# Reshaping a minibinder against bacterial copper amine oxidase

The surface this minibinder covered on a bacterial copper amine oxidase was mostly loops. It offered a hydrophobic stretch of methionines, prolines and leucine, some exposed backbone, and charged spots formed by aspartates and an arginine.

Target sequence: MTVHRHPSCGCCGGWVQHMRQAGFPVNVVNVDDVMTPKRRLGVPDTQASCHTTEVAGYVVEGHVPAGDIQRLLRERPAARGLVLPGMPLGSPGMEVADGRRQAYTVQLLGHDGRLSTFQHHPASAGKRSPAR

Starting binder, 84 residues: DEEEEELAREFLEYLKRRVRERLGLDVDVTAEREKHYWLATARAKDDPDIVLEAAFKFMPNGNAVNPQVYDEDGEKVMTVIWRR

Predicted starting complex, target first:
Amino acid sequence: MTVHRHPSCGCCGGWVQHMRQAGFPVNVVNVDDVMTPKRRLGVPDTQASCHTTEVAGYVVEGHVPAGDIQRLLRERPAARGLVLPGMPLGSPGMEVADGRRQAYTVQLLGHDGRLSTFQHHPASAGKRSPAR
Amino acid sequence: DEEEEELAREFLEYLKRRVRERLGLDVDVTAEREKHYWLATARAKDDPDIVLEAAFKFMPNGNAVNPQVYDEDGEKVMTVIWRR
């Protein structure tokens, strides 16, 4: 897989490690404008995240778990790929010290730009911060 | 980085406005710098149990990457699109 990111993106590094641990060979390409690969690969602005990945002819936008990518490659749907906008806490590369996870939905991006649910990842409570 | 801290302050003021517009809540906003991103917290002035959070970071052009706003149960309540 090929990951396009800005060199300053530290959370992308954690995501790349997660992909390599799942057995994906990863090539990282540093870009000055993270929107350039998104426009080329058909990622809508509303679905943008900090990094954009190409794998087996699919786009994978953002902190998508390896298991969802593995399922994508097994099922091979007629689609552009998977999108997860932003940086949900607890997603791969966005782990937090108290272990909490925000709920997030990985969506399938159709060739027509329509979105459908691919995988829901529910919220999980962590330890409460002392600052609360 | 003084420039990034100023961007974070600008984002927090924008977040305050968007939360009021979209959710009808008047909030106090703070941000903490994490290792690789910022974490914004918005607390409703009239109800301290209403707490929202958003992780964000700036691209080199000053834009934030589509921050998602979550309630304290971890459920998404809105998306913020911020471009300078």
């Amino acid at each position: 897989m090929t990951v396009h990111r800005h060199p300053s993106c530290g959370c992308c590094g954690g995501w790349v490690q997660h992909m390599r641990q799942a057995g994906f060979p990863v090539n990282v390409v540093n870009v000055d404008d993270v929107m350039t690969p998104k426009r080329r690969l058909g990622v809508p602005d509303t679905q943008a995240s900090c990094h954009t990945t190409e794998v087996a002819g699919y786009v994978v936008e953002g902190h998508v778990p390896a298991g969802d990518i593995q399922r994508l490659l097994r099922e091979r749907p007629a689609a552009r790929g998977l999108v997860l906008p932003g940086m949900p806490l607890g997603s791969p590369g966005m782990e937090v010290a108290d272990g909490r996870r925000q709920a997030y939905t990985v969506q399938l991006l159709g060739h027509d730009g329509r979105l459908s649910t691919f995988q829901h990842h529910p919220a999980s409570a962590g330890k409460r911060s002392p600052a609360r | 980085d003084e420039e990034e801290e100023e961007l974070a302050r600008e984002f927090l003021e924008y977040l305050k406005r968007r939360v009021r517009e979209r959710l009808g809540l008047d909030v106090d906003v703070t941000a903490e710098r994490e290792k690789h991103y910022w974490l914004a917290t918005a607390r409703a002035k009239d109800d301290p149990d209403i707490v929202l959070e958003a992780a964000f970071k700036f691209m080199p052009n000053g834009n934030a990457v589509n921050p998602q706003v979550y309630d304290e149960d971890g459920e998404k309540v809105m998306t913020v699109i911020w471009r300078r």

Every structure and binding outcome here came from a structure prediction model, and nothing was measured in an assay. Each design was made from the working design, the best so far, and compared with it. Swapped residues always belong to the binder.

## V65->N, Q68->F and R83->D

On strand 4, V65 rested against target S49 and C50, and Q68 against target P85. Loop residue R83 grazed target D45. Predicted binding was reduced. F68 still reached P85, but N65 and D83 had no lasting partners, and binder N66 lost its hydrogen bond to target A48. A looser strand 4 may explain the drop.

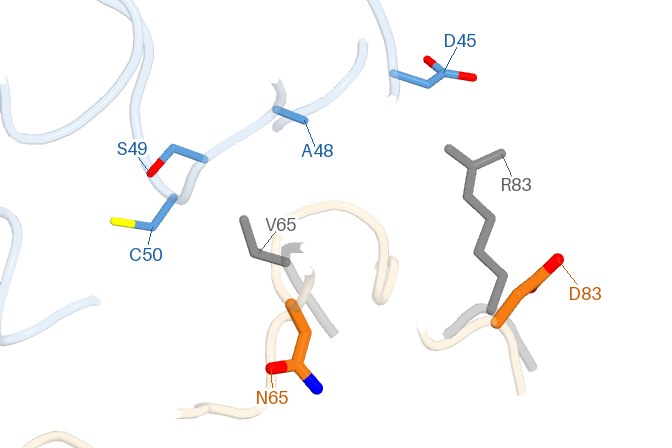
V65->N and R83->D near target D45, S49 and C50, with old side chains gray, new ones orange and target residues blue. Here and below, any dashes link polar atoms that lie close in one sampled model; the text goes by what most predictions agree on, which may be fewer bonds.

## D46->E

D46 sat in a loop with no stable target contact. Predicted binding was essentially unchanged, and the swap was not kept. E46 also found no partner, so its extra length probably mattered little.

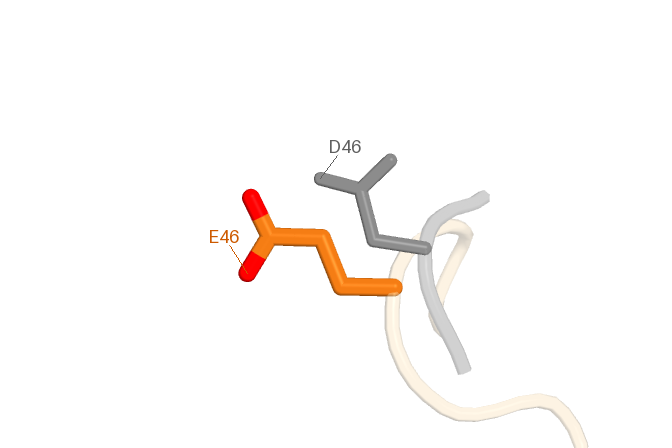
D46->E, with no target residue near enough to draw.

## N66->K

N66, on strand 4, hydrogen-bonded to the target backbone at D45 and A48. This design was predicted to bind more weakly. K66 bonded to the backbone of target T46 instead, while binder V65 lost target S49. A short amide likely fits this loop better than a long, flexible lysine.

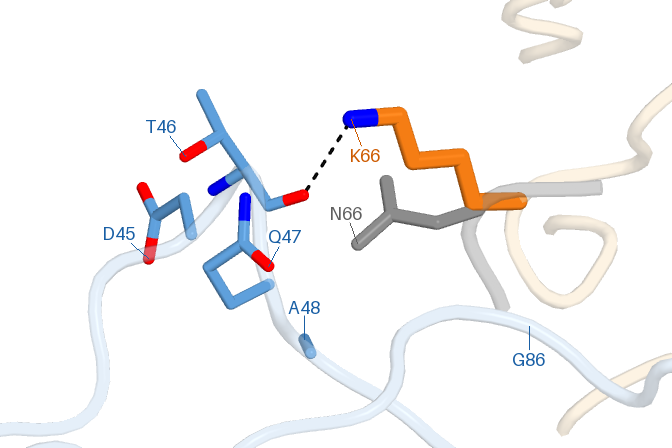
N66->K beside target D45, T46 and A48.

## E53->Y, N66->Y and Y70->L

E53, on strand 3, formed a salt bridge with target R100 and a hydrogen bond with target Q102. On strand 4, N66 held the target backbone and Y70 leaned on Q102. The result scored far below the working design. The model could not place the binder reliably, so no new contacts could be read. Losing two polar anchors is a plausible cause.

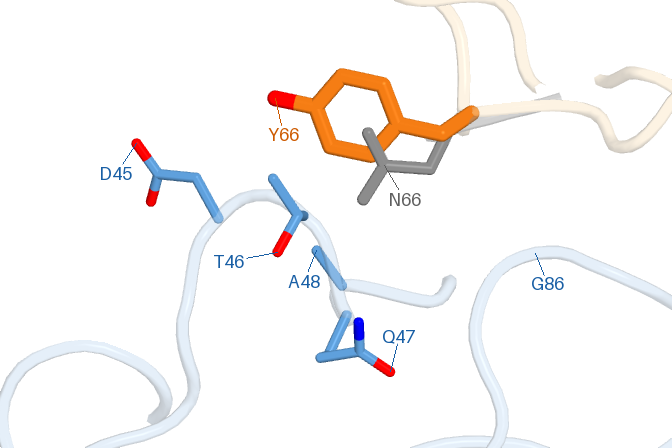
N66->Y with target D45, T46 and A48.

## Y70->F

Y70, lying against target Q102, lost only its hydroxyl. Predicted binding improved, and this became the working design. F70 kept Q102 and also reached target P88, whose nonpolar ring probably suits phenylalanine better.

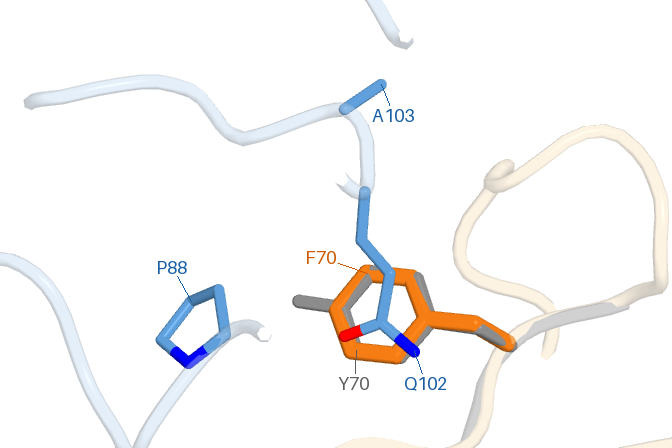
Y70->F beside target P88, Q102 and A103.

## H36->R, L39->K and P60->A

Loop residues H36 and P60 touched target G10 and H6, respectively, while L39 on strand 2 brushed target L89 and R100. The combination was computed to be unfavorable. R36 and A60 kept their partners, but K39 put a positive charge near R100, suggesting repulsion.

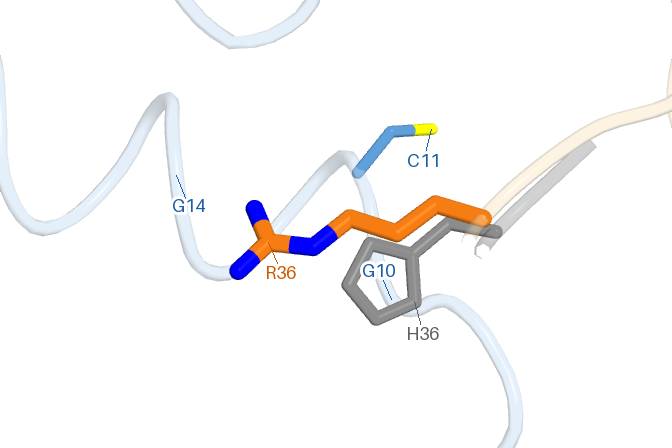
H36->R near target G10 and C11.

## E53->F, P60->K and V65->S

E53 paired with target R100, P60 met target H6, and V65 met target S49. Predicted binding fell sharply. K60 and S65 retained those neighbors, whereas F53 only skimmed target Q102. The missing salt bridge is the likeliest cause, though it was not tested alone.

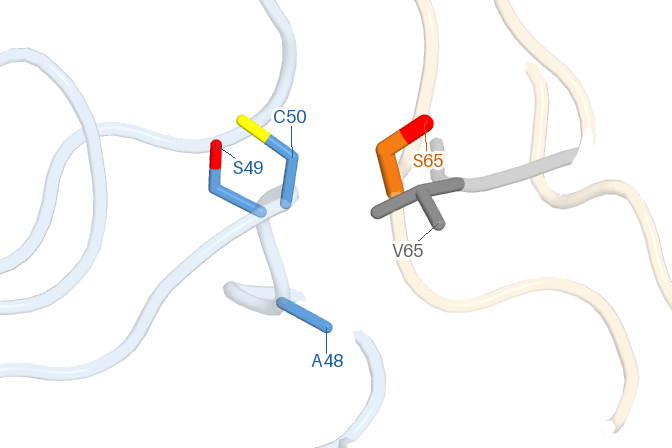
V65->S beside target A48, S49 and C50.

## H36->Q, F70->S and G74->F

H36 touched target G10, and F70 lay against target P88 and Q102. Loop residue G74 shared a backbone hydrogen bond with target A103. The design was predicted to bind far more weakly, and its placement was uncertain. Removing the ring at 70 or crowding the loop at 74 could have contributed.

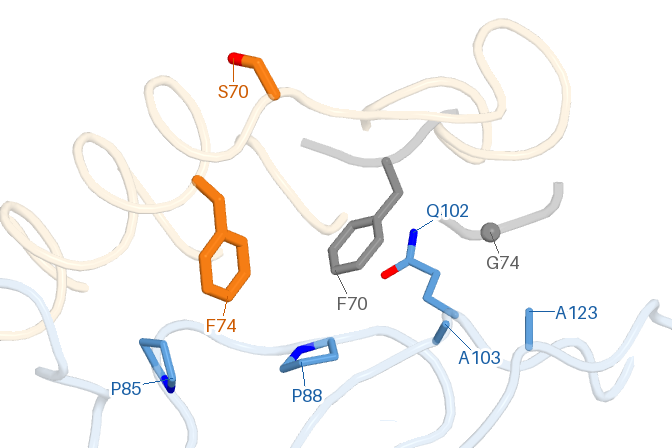
G74->F and F70->S, overlaid on the earlier design's pose, near target P88, Q102 and A103.

## K57->M, A64->I and F70->Y

In the loops, K57 contacted target M87 and A64 had no regular partner. F70 touched target P88 and Q102. The design scored about level with the working design and was set aside. M57 added target C9, I64 stayed free, and Y70 lost P88, so gains and losses may have cancelled.

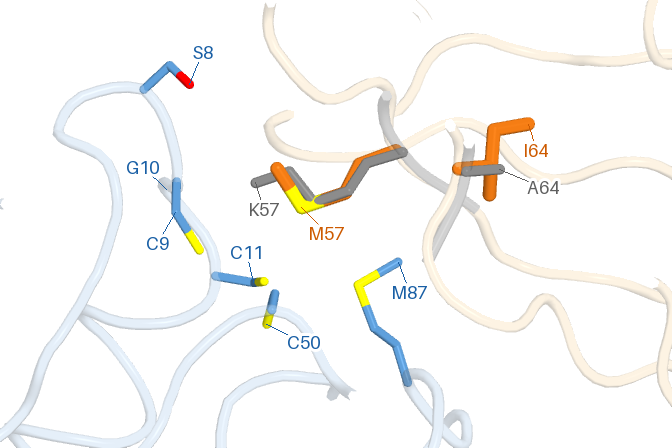
K57->M and A64->I with target C9, C50 and M87.

## N66->Y, F70->T and G74->Y

N66 bonded to the backbone of target D45 and A48, and G74 to that of target A103, while F70 covered target P88 and Q102. Predicted binding was reduced. The binder shifted, those hydrogen bonds disappeared, and T70 kept only Q102. The tyrosines may have been too bulky for the original fit.

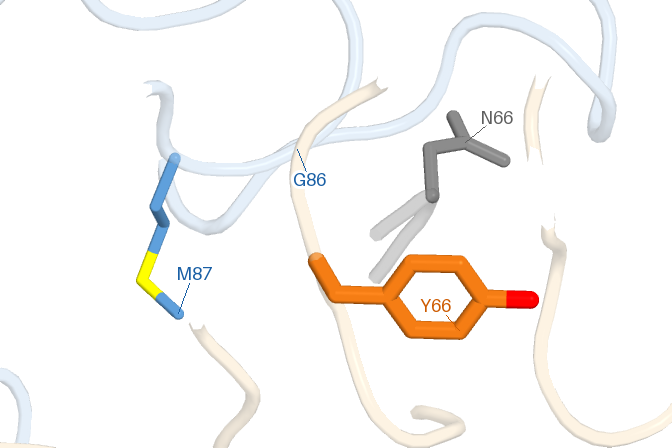
N66->Y near target G86 and M87, with the old binder overlaid on the new pose.

## Y37->D, E75->R and R83->L

Among these loop residues, Y37 nestled against target L89 and M94, E75 grazed target A103 and A123, and R83 grazed target D45. The swaps were computed to be strongly unfavorable. D37 merely brushed target C11, and the other two lost contact. A small, charged aspartate was probably a poor cover for the hydrophobic patch.

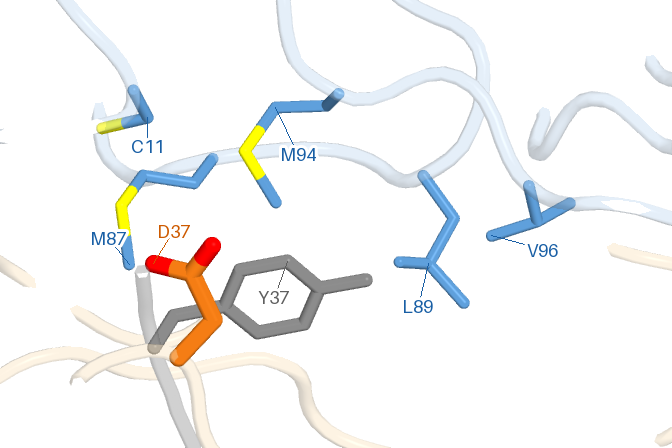
Y37->D with target C11, L89 and M94.

## Y37->W, N66->H and F70->H

Y37 sat on target L89 and M94, N66 held the target backbone, and F70 met target P88 and Q102. This design scored below the working design. W37 traded L89 for target M87, and H66 lost the bond to target A48. H70 gained hydrogen bonds to target Q102 and A103 but left P88. The new bonds apparently did not repay the losses.

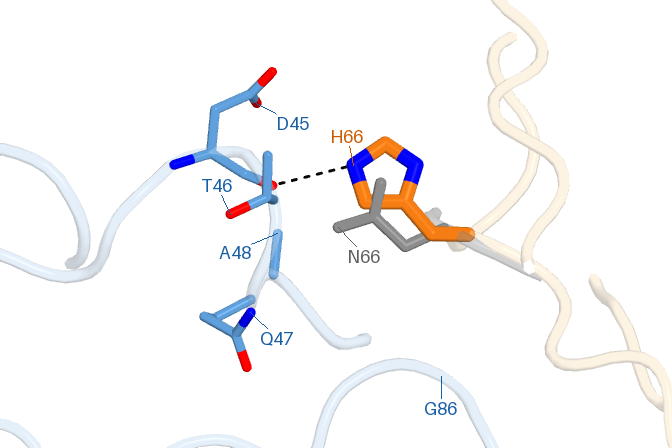
N66->H beside target D45, T46 and A48.

## K57->I, M59->L and A64->Y

K57 touched target M87, its loop neighbor M59 touched target V34, and A64 had no lasting contact. The design was predicted to bind more tightly, and all three swaps were carried forward. The partners stayed the same, so the contacts do not explain the gain.

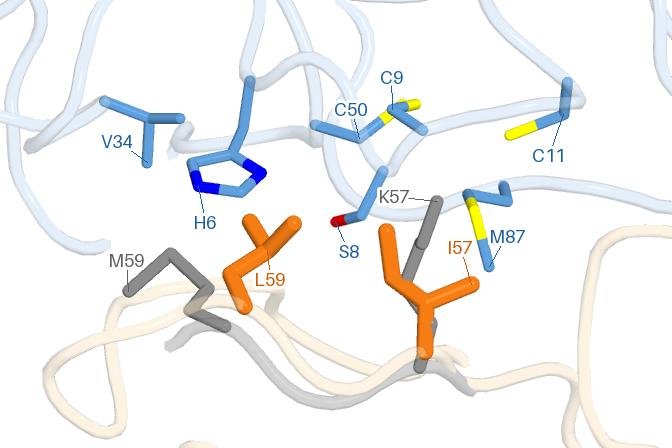
K57->I and M59->L near target V34, C50 and M87.

## H36->W, N66->Q and I81->L

H36 lay against target G10 and C11, and N66 bonded to the backbone of target D45, T46 and A48. I81, on strand 5, skimmed T46. Predicted binding was reduced. W36 added target M94, but L81 lost contact and Q66 touched T46 without the hydrogen bonds. Glutamine's extra carbon may have misplaced the amide.

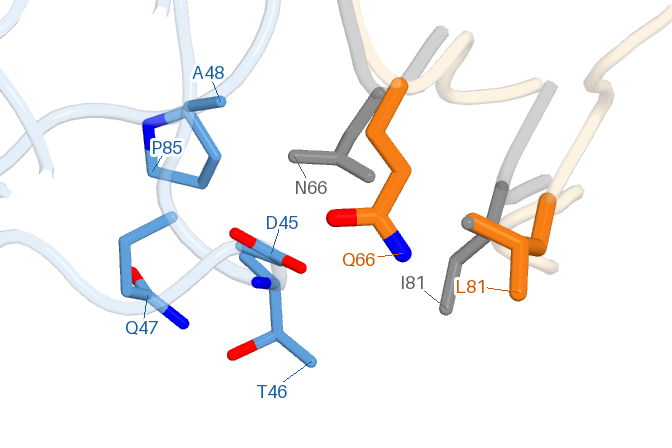
N66->Q and I81->L around target D45, T46 and A48.

## Y37->F, N66->E and G74->S

Y37 covered target L89 and M94, while N66 and G74 bonded to the target backbone. The result scored far below the working design. F37 and S74 preserved the old contacts, but E66 only grazed target D45 and G86. Glutamate cannot donate hydrogen bonds as asparagine does, and D45 may also have repelled it.

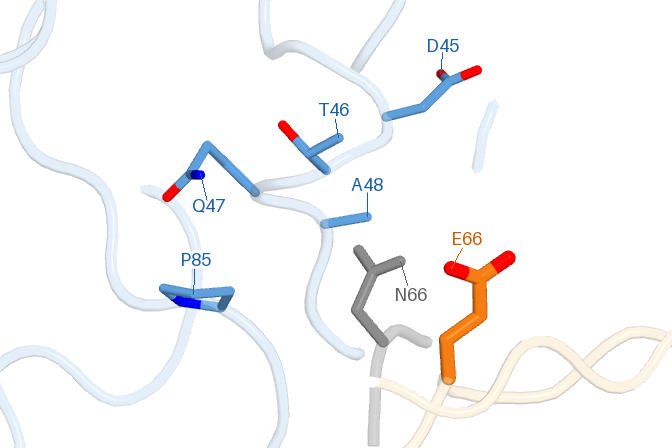
N66->E near target D45, T46 and A48.

## G62->S

Loop residue G62 had no persistent target partner. Predicted binding was about the same, and the working design stood. S62 made no stable contact either, which probably explains the tolerance.

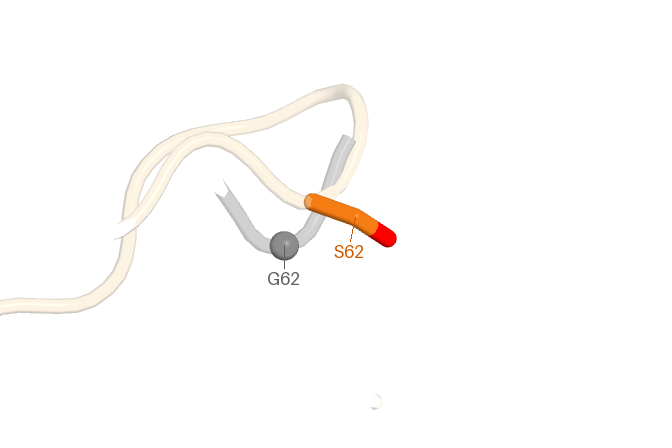
G62->S, with no target residue within drawing distance.

## H36->Y, E53->D and Q68->V

H36 met target G10 and C11, E53 paired with target R100, and Q68 rested on target P85. Predicted binding was greatly reduced. Y36 kept its partners and D53 kept the salt bridge, but V68 scarcely reached P85, and binder N66 lost target T46. Strand 4 may have loosened, though the contacts hardly account for so large a drop.

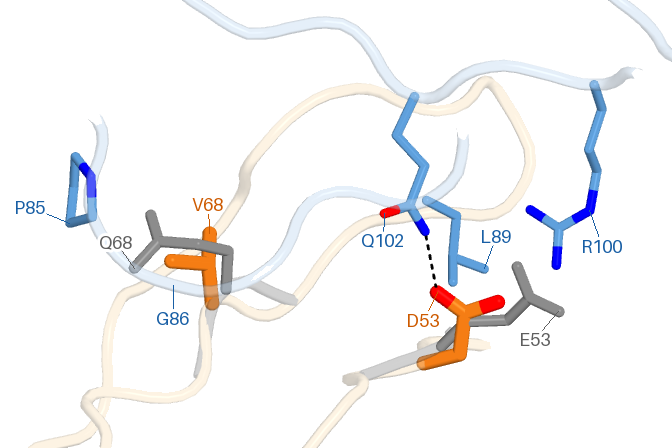
E53->D and Q68->V near target P85, R100 and Q102.

## R22->E, N61->K and P67->A

Neither R22 on helix 1 nor P67 on strand 4 had a stable target contact, and loop residue N61 only brushed target D32 and D33. Predicted binding improved greatly, and all three swaps were kept. K61 settled against both aspartates and formed a salt bridge with D32, while E22 and A67 remained without partners. Binder Y37, I57 and L59 gained target M87, C50 and S49, respectively, although binder N66 lost its bond to target D45. Charge pairing is a likely contributor, but removing proline may also have let the strand adjust.

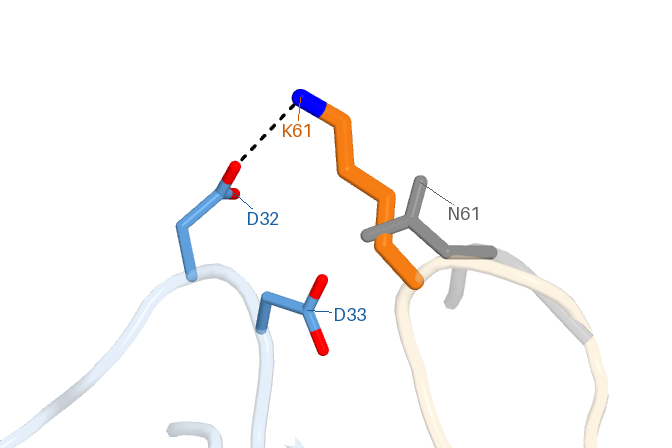
N61->K beside target D32 and D33.

## What this target wants from a binder

The best design combined R22->E, K57->I, M59->L, N61->K, A64->Y, P67->A and Y70->F. It scored far above the start, with a confidently predicted interface.

Final sequence: DEEEEELAREFLEYLKRRVREELGLDVDVTAEREKHYWLATARAKDDPDIVLEAAFIFLPKGNYVNAQVFDEDGEKVMTVIWRR

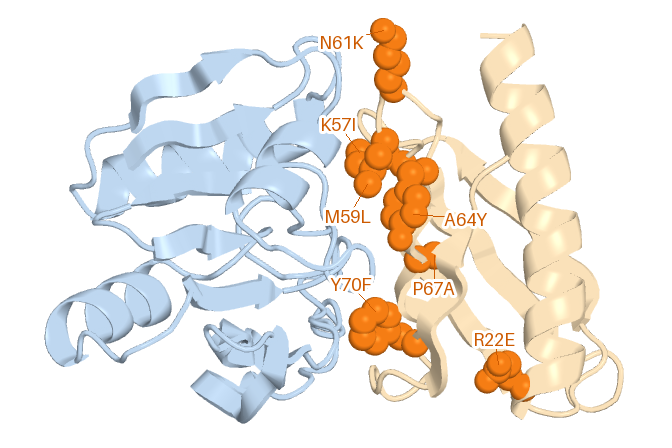
The final complex, with the target pale blue, the binder pale orange and side chains that differ from the start as orange spheres.

The predictions favor asparagine at binder position 66, bonding to the target backbone around T46 and A48, and phenylalanine at 70, against target P88 and Q102. Single swaps support both, and every design that replaced N66 scored lower.

The other preferences are inferred from grouped swaps. The predictions favor an aromatic ring at binder 37 over target M87, L89 and M94, and aliphatic side chains at binder 57 and 59 against target M87, C50 and V34. They also favor opposite charges, with binder E53 facing target R100 and binder K61 facing target D32. Binder H36, P60, Q68 and G74 held further parts of the final interface, and binder Y64 and R83 both engaged target D45.

The predictions argue against bulk or charge at binder 66, small or polar residues at 70, an acid at 37, large rings at 74, and a positive charge beside target R100.